Interviewer: What is the target?

Designer: An ACT domain-containing protein from Actinomycetes. The site spans several strands and their neighbouring loops, mixing charged and hydrophobic side chains.

Interviewer: The target sequence is: MGAAFHRVEVSVSDPGEMRSLREHLRRVPGVEVTQIPGTPADGELGVWDVLQVVAAGSGALAVAARSLPAFIRSRRSNVSVTVETTNRTVTITVDNVDDAMPIVEKALDA

The starting binder, a nanobody, is: QVQLVETGGGLVQPGGSLRLSCTASGFTLSQGATTWYRQAPGKQRELVAVITSISGRTNYTDSVRGRFTISRDNTKNMVYLQMNSLKPEDTAVYYCNVPVLSSWGQGTQVTVSS

In silico complex, binder last:
Amino acid sequence: MGAAFHRVEVSVSDPGEMRSLREHLRRVPGVEVTQIPGTPADGELGVWDVLQVVAAGSGALAVAARSLPAFIRSRRSNVSVTVETTNRTVTITVDNVDDAMPIVEKALDA
Amino acid sequence: QVQLVETGGGLVQPGGSLRLSCTASGFTLSQGATTWYRQAPGKQRELVAVITSISGRTNYTDSVRGRFTISRDNTKNMVYLQMNSLKPEDTAVYYCNVPVLSSWGQGTQVTVSS
């Protein structure tokens, strides 16, 4: 299934929010979320604070991306979420959501 | 069926080098992150290195940083771990893992001994 596989890599500015972000994204139907790497408690989020989000089609990834503003707004402190696609890397903040989201969605072919 | 196979282990003198290879059948390694882990006798399996799938970013546990290099060759569907300046503390079974698959290979033994 080489090219049928769609993916993005997602990270959050506050390492303490990584578990919350992972669980937020896992609620989106049709995506699989894997934390990379999944190191146990001692170094917190391990060597790299990245979630890999995978779906059979770009539609589920677009839904996942559209859920990120709600995650960001729900945090008690200001956090940013970075979405890396094969074409673009976009960092979403509470201040730039209106400008960032069209860019992310276009990069996902939504 | 997805299978992961590690090769390239062996016995080497301190200060020597080895290159480990990870190959997959039934999966294209560029479609997911690849990690190397190692497990010495009586110890927990520990993360050694990671290469991400989209941008190919790499990271390492502190004890190997500067000595080990993870890389991917998409034309051969292989991931490598180049291990330089080997120390006895690097003695372990080395495993490649693709986190999206939750799959492990059988591992390859690296022994660093005079």
């Amino acid at each position: 299934m080489g090219a049928a596989f769609h993916r993005v890599e997602v990270s959050v500015s506050d390492p303490g929010e990584m578990r919350s972000l992972r669980e937020h994204l896992r609620r989106v139907p049709g995506v699989e979320v894997t934390q990379i790497p999944g190191t146990p408690a001692d170094g917190e989020l391990g060597v790299w604070d990245v979630l890999q989000v995978v779906a059979a089609g770009s539609g589920a990834l677009a839904v996942a991306a559209r859920s990120l503003p709600a995650f960001i707004r729900s945090r008690r402190s200001n956090v940013s979420v970075t979405v890396e696609t094969t074409n673009r890397t976009v960092t979403i903040t509470v201040d730039n959501v209106d400008d960032a989201m069209p860019i992310v969605e276009k990069a996902l072919d939504a | 069926q997805v299978q992961l196979v590690e090769t390239g282990g062996g016995l080497v003198q301190p200060g020597g080098s080895l290159r480990l290879s990870c190959t997959a059948s039934g999966f294209t390694l560029s479609q997911g992150a690849t990690t190397w882990y190692r497990q010495a006798p009586g110890k927990q399996r520990e993360l050694v290195a990671v290469i991400t799938s989209i941008s190919g970013r790499t990271n390492y546990t502190d004890s190997v940083r500067g000595r080990f290099t993870i890389s991917r060759d998409n034309t051969k569907n292989m991931v490598y771990l180049q291990m330089n300046s080997l120390k006895p503390e690097d003695t372990a079974v080395y495993y490649c893992n693709v986190p999206v698959l939750s799959s492990w290979g059988q591992g390859t033994q690296v022994t660093v001994s005079s």

How should we read the results?

Designer: Every structure and outcome is computed, so each verdict reflects a modelled interface rather than an experiment. Residues are numbered sequentially along each chain, not by an antibody scheme. Each variant is made from and compared with the current lead, the best design so far.

Interviewer: What happens with V50M and T58L in CDR2?

Designer: The pair is predicted to weaken binding sharply. In the starting design, Val50 grazes target Ile36 and Trp48, and Thr58 grazes Trp48. The variant has no reliable pose. Larger side chains may crowd this edge, but neither mutation can be singled out.

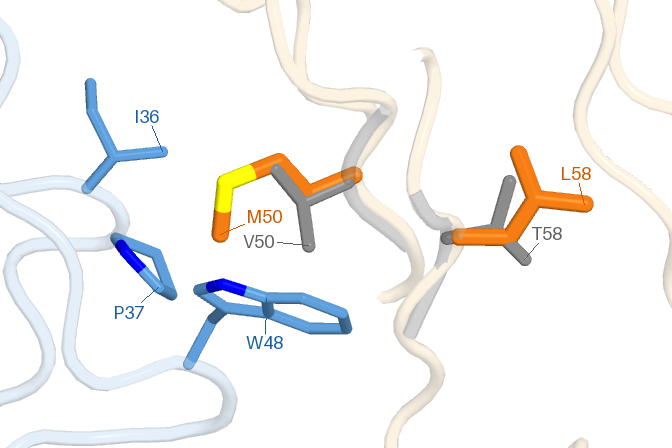
V50M and T58L, laid onto the earlier pose near target Ile36, Pro37 and Trp48, with old side chains gray, new ones orange and target residues blue. Each close-up shows one of several predicted models, with close polar atoms joined by dashes; the description keeps to bonds found in a majority of the models.

Interviewer: And S53W in CDR2 with P99V in CDR3?

Designer: Predicted binding is far weaker, and the complex can't be modelled with confidence. The lead's Ser53 hydrogen-bonds to target Arg7 and Glu9, while its Pro99 rests on target Ile36. Tryptophan may be too bulky for serine's polar niche, though both mutations arrive together.

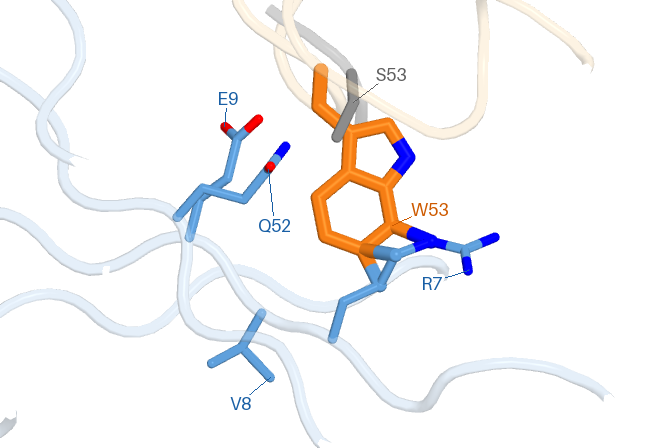
S53W beside target Arg7, Val8, Glu9 and Gln52.

Interviewer: What about S55A in CDR2 and V100H in CDR3?

Designer: Together they are predicted to strengthen binding, and the variant becomes the current lead. Ala55 gives up serine's hydrogen bond to target Glu84 and only brushes Glu9 and Glu84. Val100 lay loosely against target Thr34, Gln52 and Val54; His100 is similarly loose against Glu32, Thr34 and Gln52. Binder Arg65 gains contact with target Ala41, while other contacts with target Gln52 and Trp48 go. These changes don't clearly explain the gain.

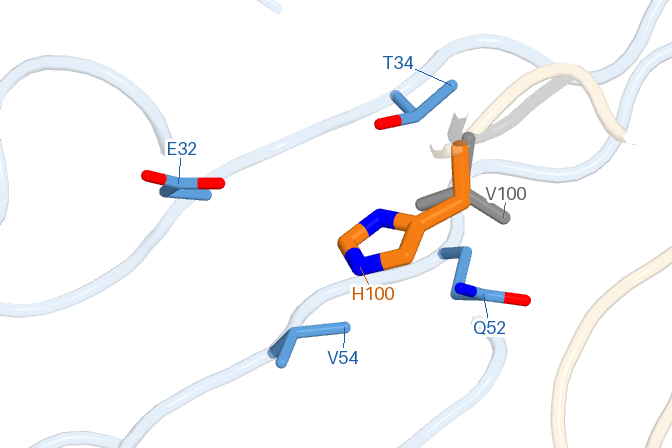
V100H near target Glu32, Thr34, Gln52 and Val54.

Interviewer: What does G32L do in CDR1?

Designer: It is predicted to strengthen binding, so it is carried forward. Gly32 hardly reached target Gln52, whereas leucine lies against target Phe5, a good hydrophobic partner. Binder His100 now also meets Phe5 and hydrogen-bonds to target Glu32, and binder Ile54 reaches target Thr86. Covering the aromatic ring plausibly outweighs the contacts lost at target Thr39 and Ala41.

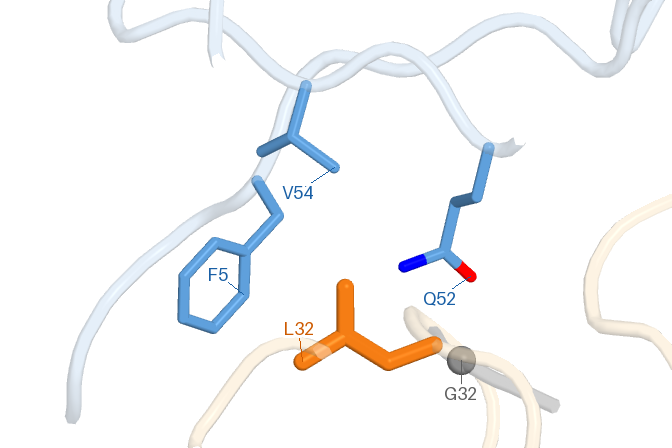
G32L with target Phe5, Gln52 and Val54.

Interviewer: How about I54L in CDR2 with H100I in CDR3?

Designer: A large loss of binding is predicted, with no dependable pose. The lead's Ile54 nestles among target Arg7, Val8, Glu9, Thr85 and Thr86, its backbone bonding to Glu9. Its His100 contacts target Phe5, Glu32 and Val54. Leucine branches differently, and isoleucine can't keep histidine's hydrogen bond to Glu32; either could matter.

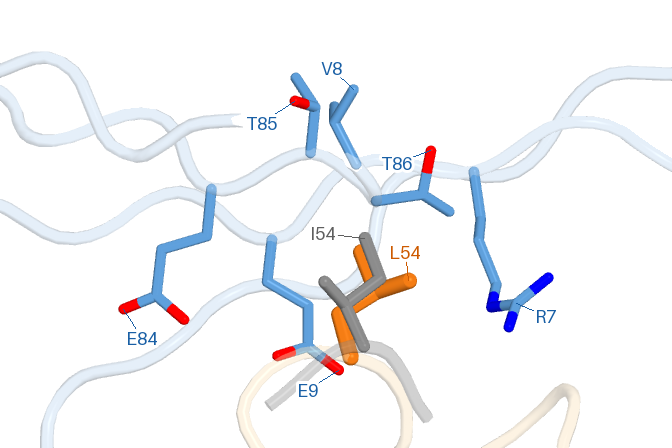
I54L among target Arg7, Val8, Glu9, Glu84, Thr85 and Thr86.

Interviewer: And S53F alone, in CDR2?

Designer: That is predicted to weaken binding greatly. Phenylalanine presses against target Arg7, Val8 and Glu9 and keeps the backbone bond to Glu9, but serine's hydrogen bond to Arg7 is gone. Although binder Thr52 gains a bond to Glu9, binder Ser30 and Ile54 lose their backbone bonds to Arg7 and Glu9, respectively. The ring seems to disrupt a polar network that a small residue fits.

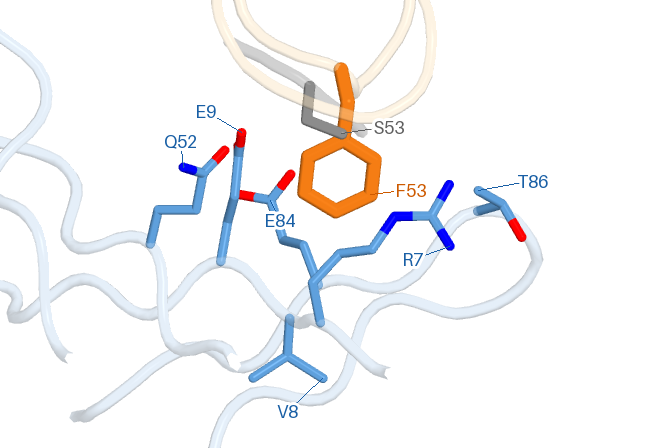
S53F near target Arg7, Val8, Glu9 and Gln52.

Interviewer: What of L32F and A33Y in CDR1?

Designer: Binding is predicted to fall steeply, and no trustworthy pose emerges. In the lead, Leu32 covers target Phe5, while Ala33 sits on target Ile36 and bonds to Gln52 through its backbone. Adjacent aromatic rings may need more room than this surface offers.

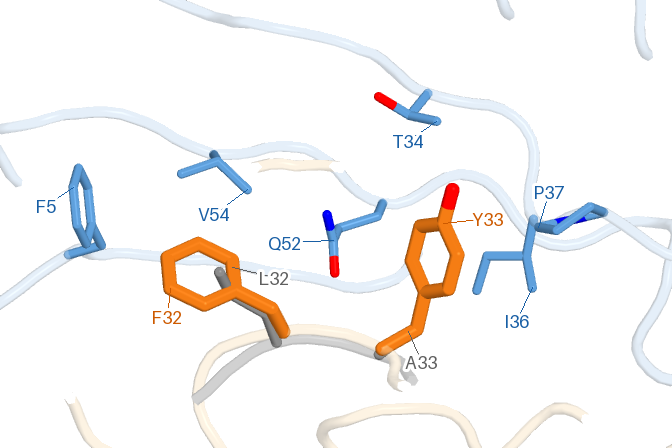
A33Y and L32F near target Phe5, Thr34, Ile36 and Gln52.

Interviewer: And S30G, also in CDR1?

Designer: Predicted binding is essentially unchanged, and the lead keeps its serine. Both residues hydrogen-bond to target Arg7 through the backbone, which probably makes the side chain dispensable.

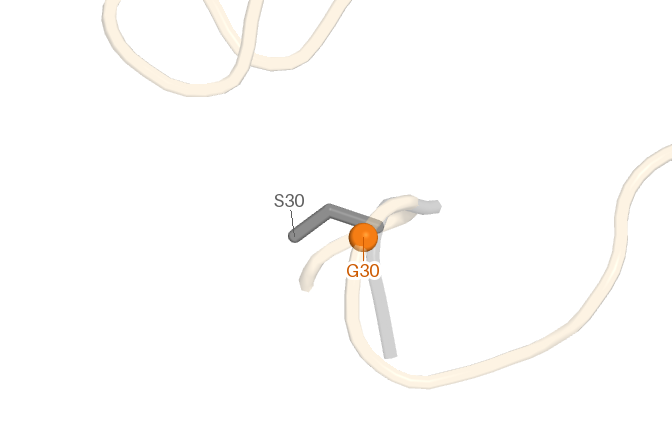
S30G, with no target residue close enough to be drawn.

Interviewer: What happens with Q31E and L32G in that loop?

Designer: They are predicted to weaken binding. Binder residue 31 keeps its backbone bond to target Arg7, but as glutamate it leans on Arg7 instead of Phe5. Gly32 also leaves Phe5, and binder His100 loses both Phe5 and target Glu32. Uncovering Phe5 is a likely cost, consistent with the earlier result for leucine.

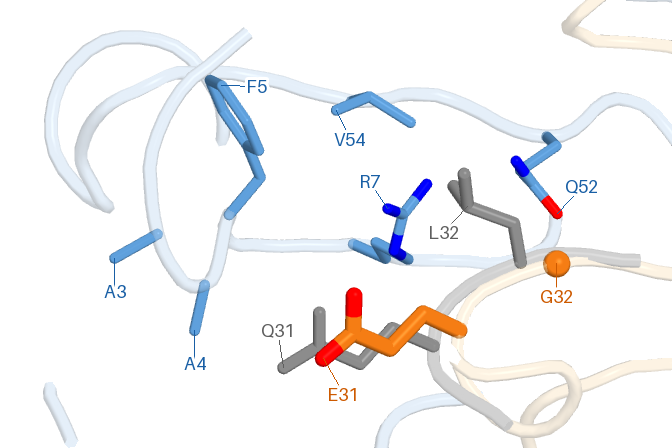
Q31E and L32G near target Phe5, Arg7 and Gln52.

Interviewer: How does L32V in CDR1 fare with R57S in CDR2?

Designer: The prediction is much weaker binding, with the binder's placement uncertain. The lead's Arg57 touches target Val50 and forms a salt bridge with Glu84, which serine cannot replace. Valine may also be too short to reach target Phe5 as leucine does. Their effects can't be separated.

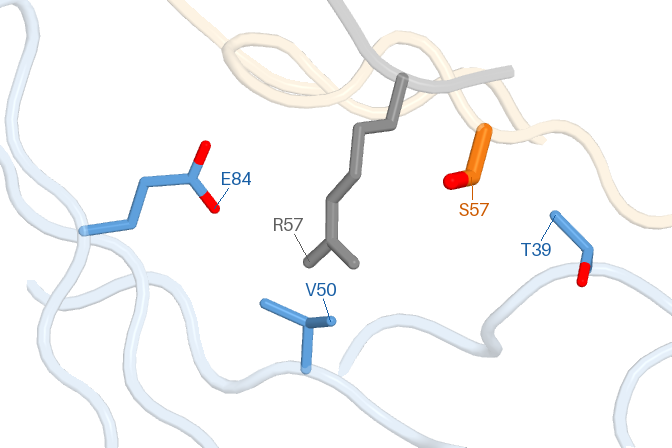
R57S near target Thr39, Val50 and Glu84.

Interviewer: And Q31G in CDR1 with P99L in CDR3?

Designer: This pair is predicted to weaken binding severely and gives no reliable pose. Glycine removes the side chain that Gln31 lays on target Phe5, and could loosen the backbone that bonds to Arg7. Leucine may fit target Ile36 less well than compact Pro99. Both explanations are tentative.

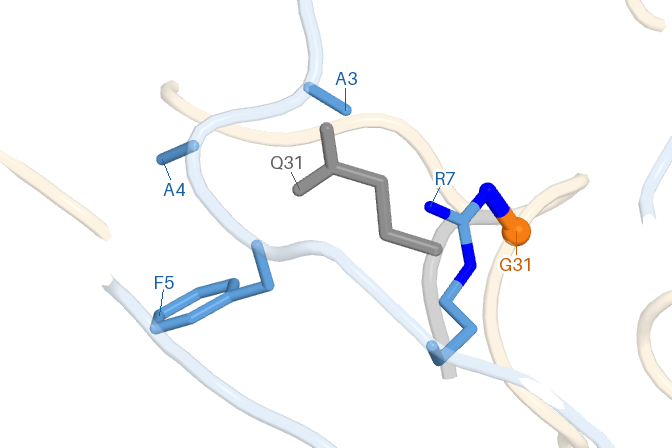
Q31G beside target Ala3, Ala4, Phe5 and Arg7.

Interviewer: What about L32G in CDR1 with H100F in CDR3?

Designer: Predicted binding drops a long way. Gly32 abandons target Phe5, and Phe100 touches target Met1 in place of histidine's partners Phe5, Glu32 and Val54. Binder Gln31 loses Phe5 and its bond to target Arg7. The damage may come from stripping this whole patch of its contacts.

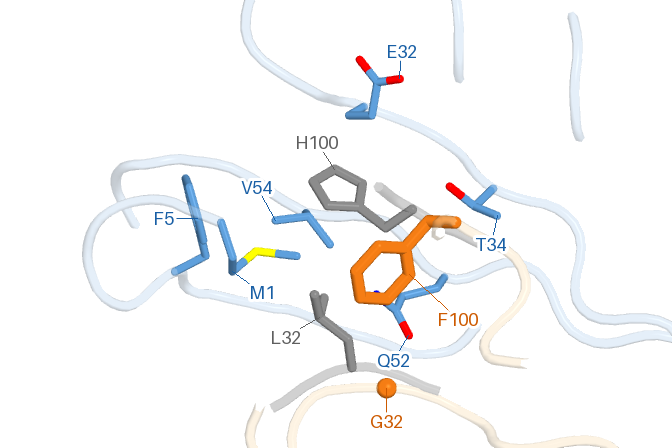
H100F and L32G near target Met1, Phe5, Glu32 and Val54.

Interviewer: And L32E with H100Y at those positions?

Designer: They are predicted to weaken binding substantially. The new glutamate forms a salt bridge with target Arg7, and tyrosine keeps a hydrogen bond to target Glu32. However, both leave target Phe5, as does binder Gln31, and binder Ser30 and Ala33 lose their backbone bonds to the target. A new charge pair apparently can't compensate.

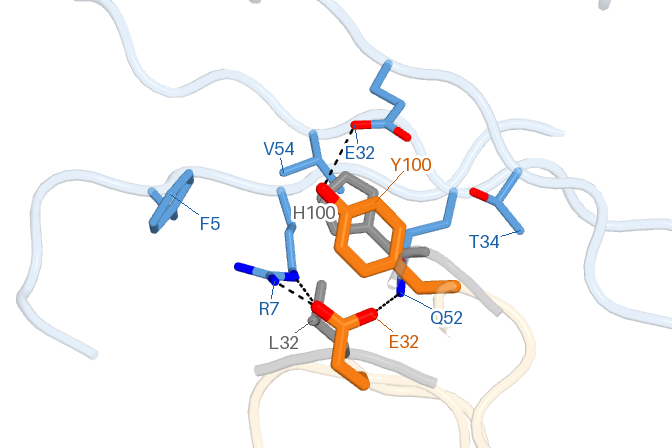
H100Y and L32E near target Phe5, Arg7 and Glu32.

Interviewer: What does I54M do in CDR2?

Designer: It is predicted to weaken binding. Methionine contacts target Arg7, Glu9, Glu84 and Thr85, but lacks isoleucine's contacts with Val8 and Thr86 and its backbone bond to Glu9. Neighbouring Ser53 swaps a hydrogen bond to Arg7 for one to Glu9. Isoleucine's stiffer, branched shape probably suits this spot better than a flexible chain.

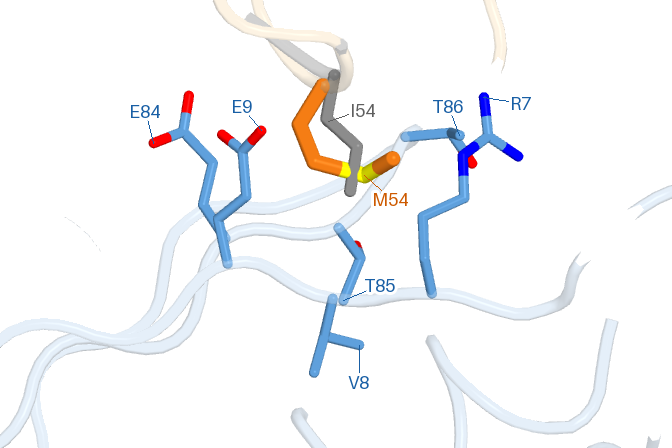
I54M among target Arg7, Val8, Glu9, Glu84, Thr85 and Thr86.

Interviewer: How about P99V and H100P in CDR3?

Designer: These are predicted to strengthen binding, making this the current lead. Pro99 rested on target Ile36; Val99 spreads across Thr34, Ile36 and Pro37 and bonds to Gln52 through its backbone. Unlike proline, valine has a backbone NH to donate, which may help. Pro100 trades histidine's contacts for one with target Thr34 and may stiffen the loop. The credit belongs to the pair, though it suggests that tryptophan was the problem when P99V came with S53W.

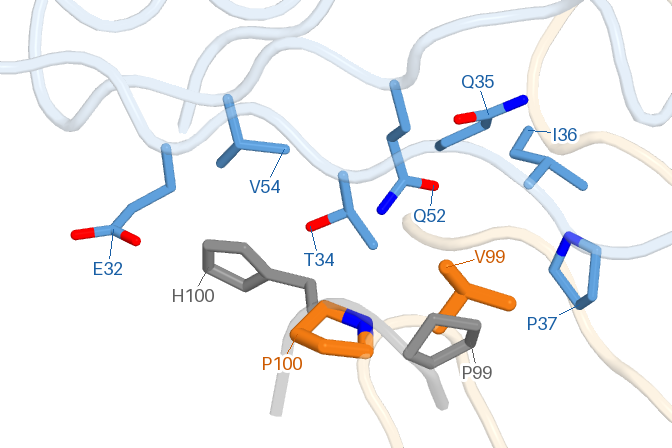
H100P and P99V near target Thr34, Ile36, Pro37 and Gln52.

Interviewer: And N59R in CDR2?

Designer: Binding is predicted to stay about level, so the lead keeps Asn59. Arginine exchanges a hydrogen bond to the backbone of target Thr39 for contact with Gly38 and a salt bridge with Asp49. The trade seems roughly even.

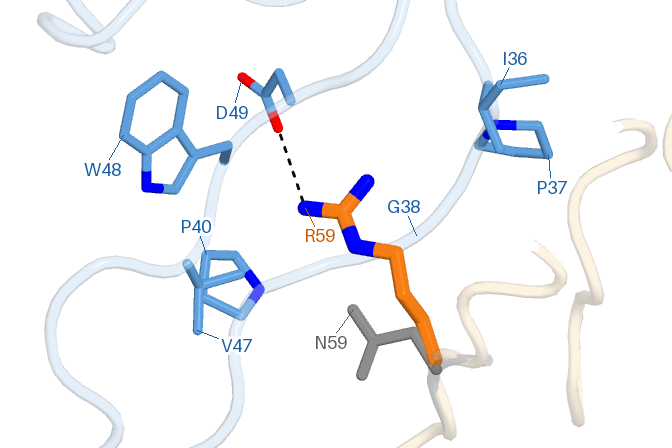
N59R near target Gly38, Pro40, Trp48 and Asp49.

Interviewer: What about L32V in CDR1 with S53R in CDR2?

Designer: Far weaker binding is predicted, without a credible pose. Valine shortens the side chain covering target Phe5. Arginine puts bulk and positive charge where Ser53 hydrogen-bonds to target Arg7. That fits the other large replacements at binder position 53, but it isn't isolated here.

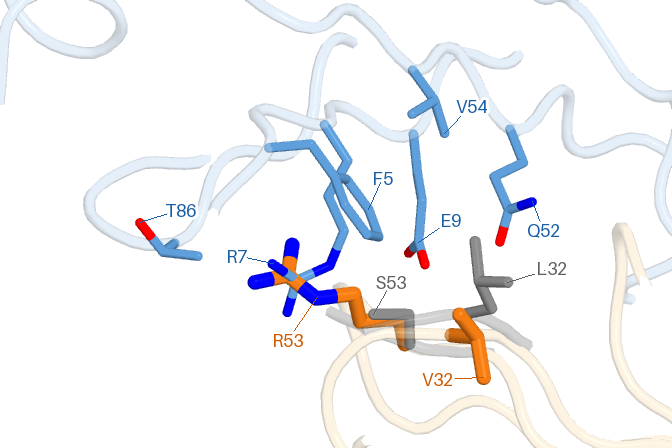
S53R and L32V, laid onto the earlier pose near target Phe5, Arg7 and Glu9.

Interviewer: And T52Y with I54Y in CDR2?

Designer: They are predicted to weaken binding drastically, leaving the pose unresolved. The lead's Thr52 lies against target Ile36, and its Ile54 fits between the target strand carrying Arg7 to Glu9 and the stretch from Glu84 to Thr86. The tyrosines may overfill these spaces.

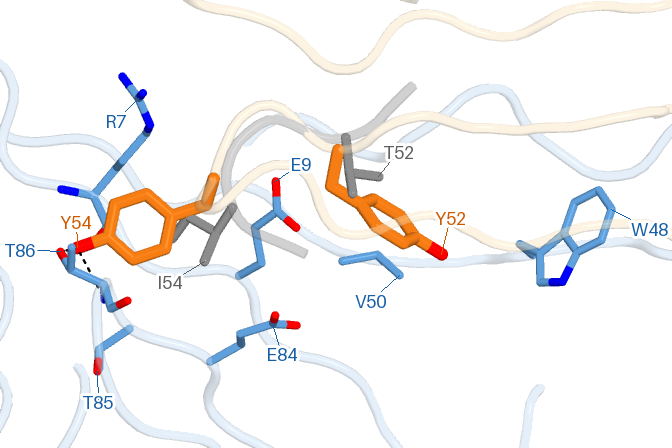
I54Y and T52Y near target Arg7, Glu9, Trp48 and Glu84.

Interviewer: What happens with Q31R in CDR1 and P100I in CDR3?

Designer: Predicted binding suffers heavily. Arg31 keeps glutamine's contacts and adds a hydrogen bond to the backbone of target Phe5, but brings positive charge close to target Arg7. Ile100 touches target Met1, Glu32 and Val54 instead of Thr34, and binder Val99 loses its bond to target Gln52. Repulsion, a shifted CDR3 or both could be responsible.

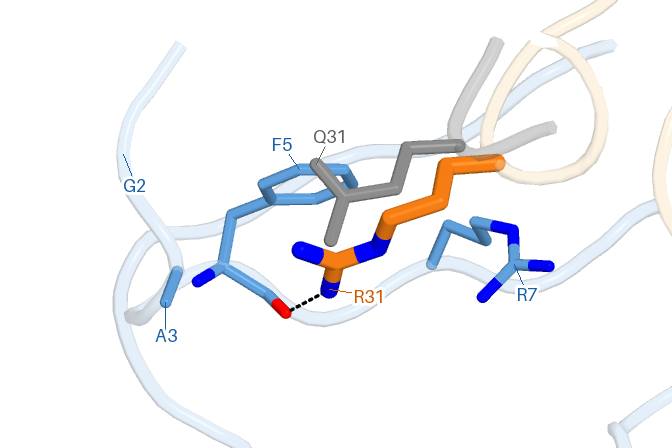
Q31R beside target Gly2, Ala3, Phe5 and Arg7.

Interviewer: Which design comes out best overall?

Designer: The one carrying G32L, S55A, P99V and V100P, the last by way of histidine. It is predicted to bind far more strongly than the start, with a confidently modelled interface.

Its sequence is: QVQLVETGGGLVQPGGSLRLSCTASGFTLSQLATTWYRQAPGKQRELVAVITSIAGRTNYTDSVRGRFTISRDNTKNMVYLQMNSLKPEDTAVYYCNVVPLSSWGQGTQVTVSS

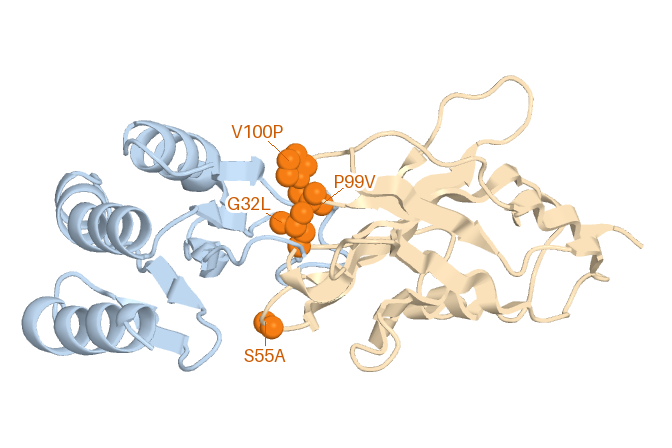
The final complex, with the target pale blue, the binder pale orange and side chains that differ from the start as orange spheres.

Interviewer: So what does this target want from a binder?

Designer: The predictions favor hydrophobic side chains of the right shape, supported by backbone hydrogen bonds. In CDR1, that means leucine at 32 and neutral Gln31 covering target Phe5, with small Ala33 against Ile36. In CDR2, they favor a small polar residue at 53 beside target Arg7 and Glu9, and isoleucine at 54. Arg57 pairs with target Glu84, though its contribution is never isolated. In CDR3, they favor Val99 with Pro100, lying over target Thr34, Ile36 and Pro37. Binder position 30 tolerates glycine, and 59 tolerates arginine.

The predictions argue against bulk at binder position 53, methionine at 54 and uncovering target Phe5. Less certainly, since the evidence comes from paired mutations, they disfavor aromatic rings at binder positions 32, 33, 52 and 54, and positive charge beside target Arg7. A new salt bridge need not improve predicted binding when it displaces existing contacts.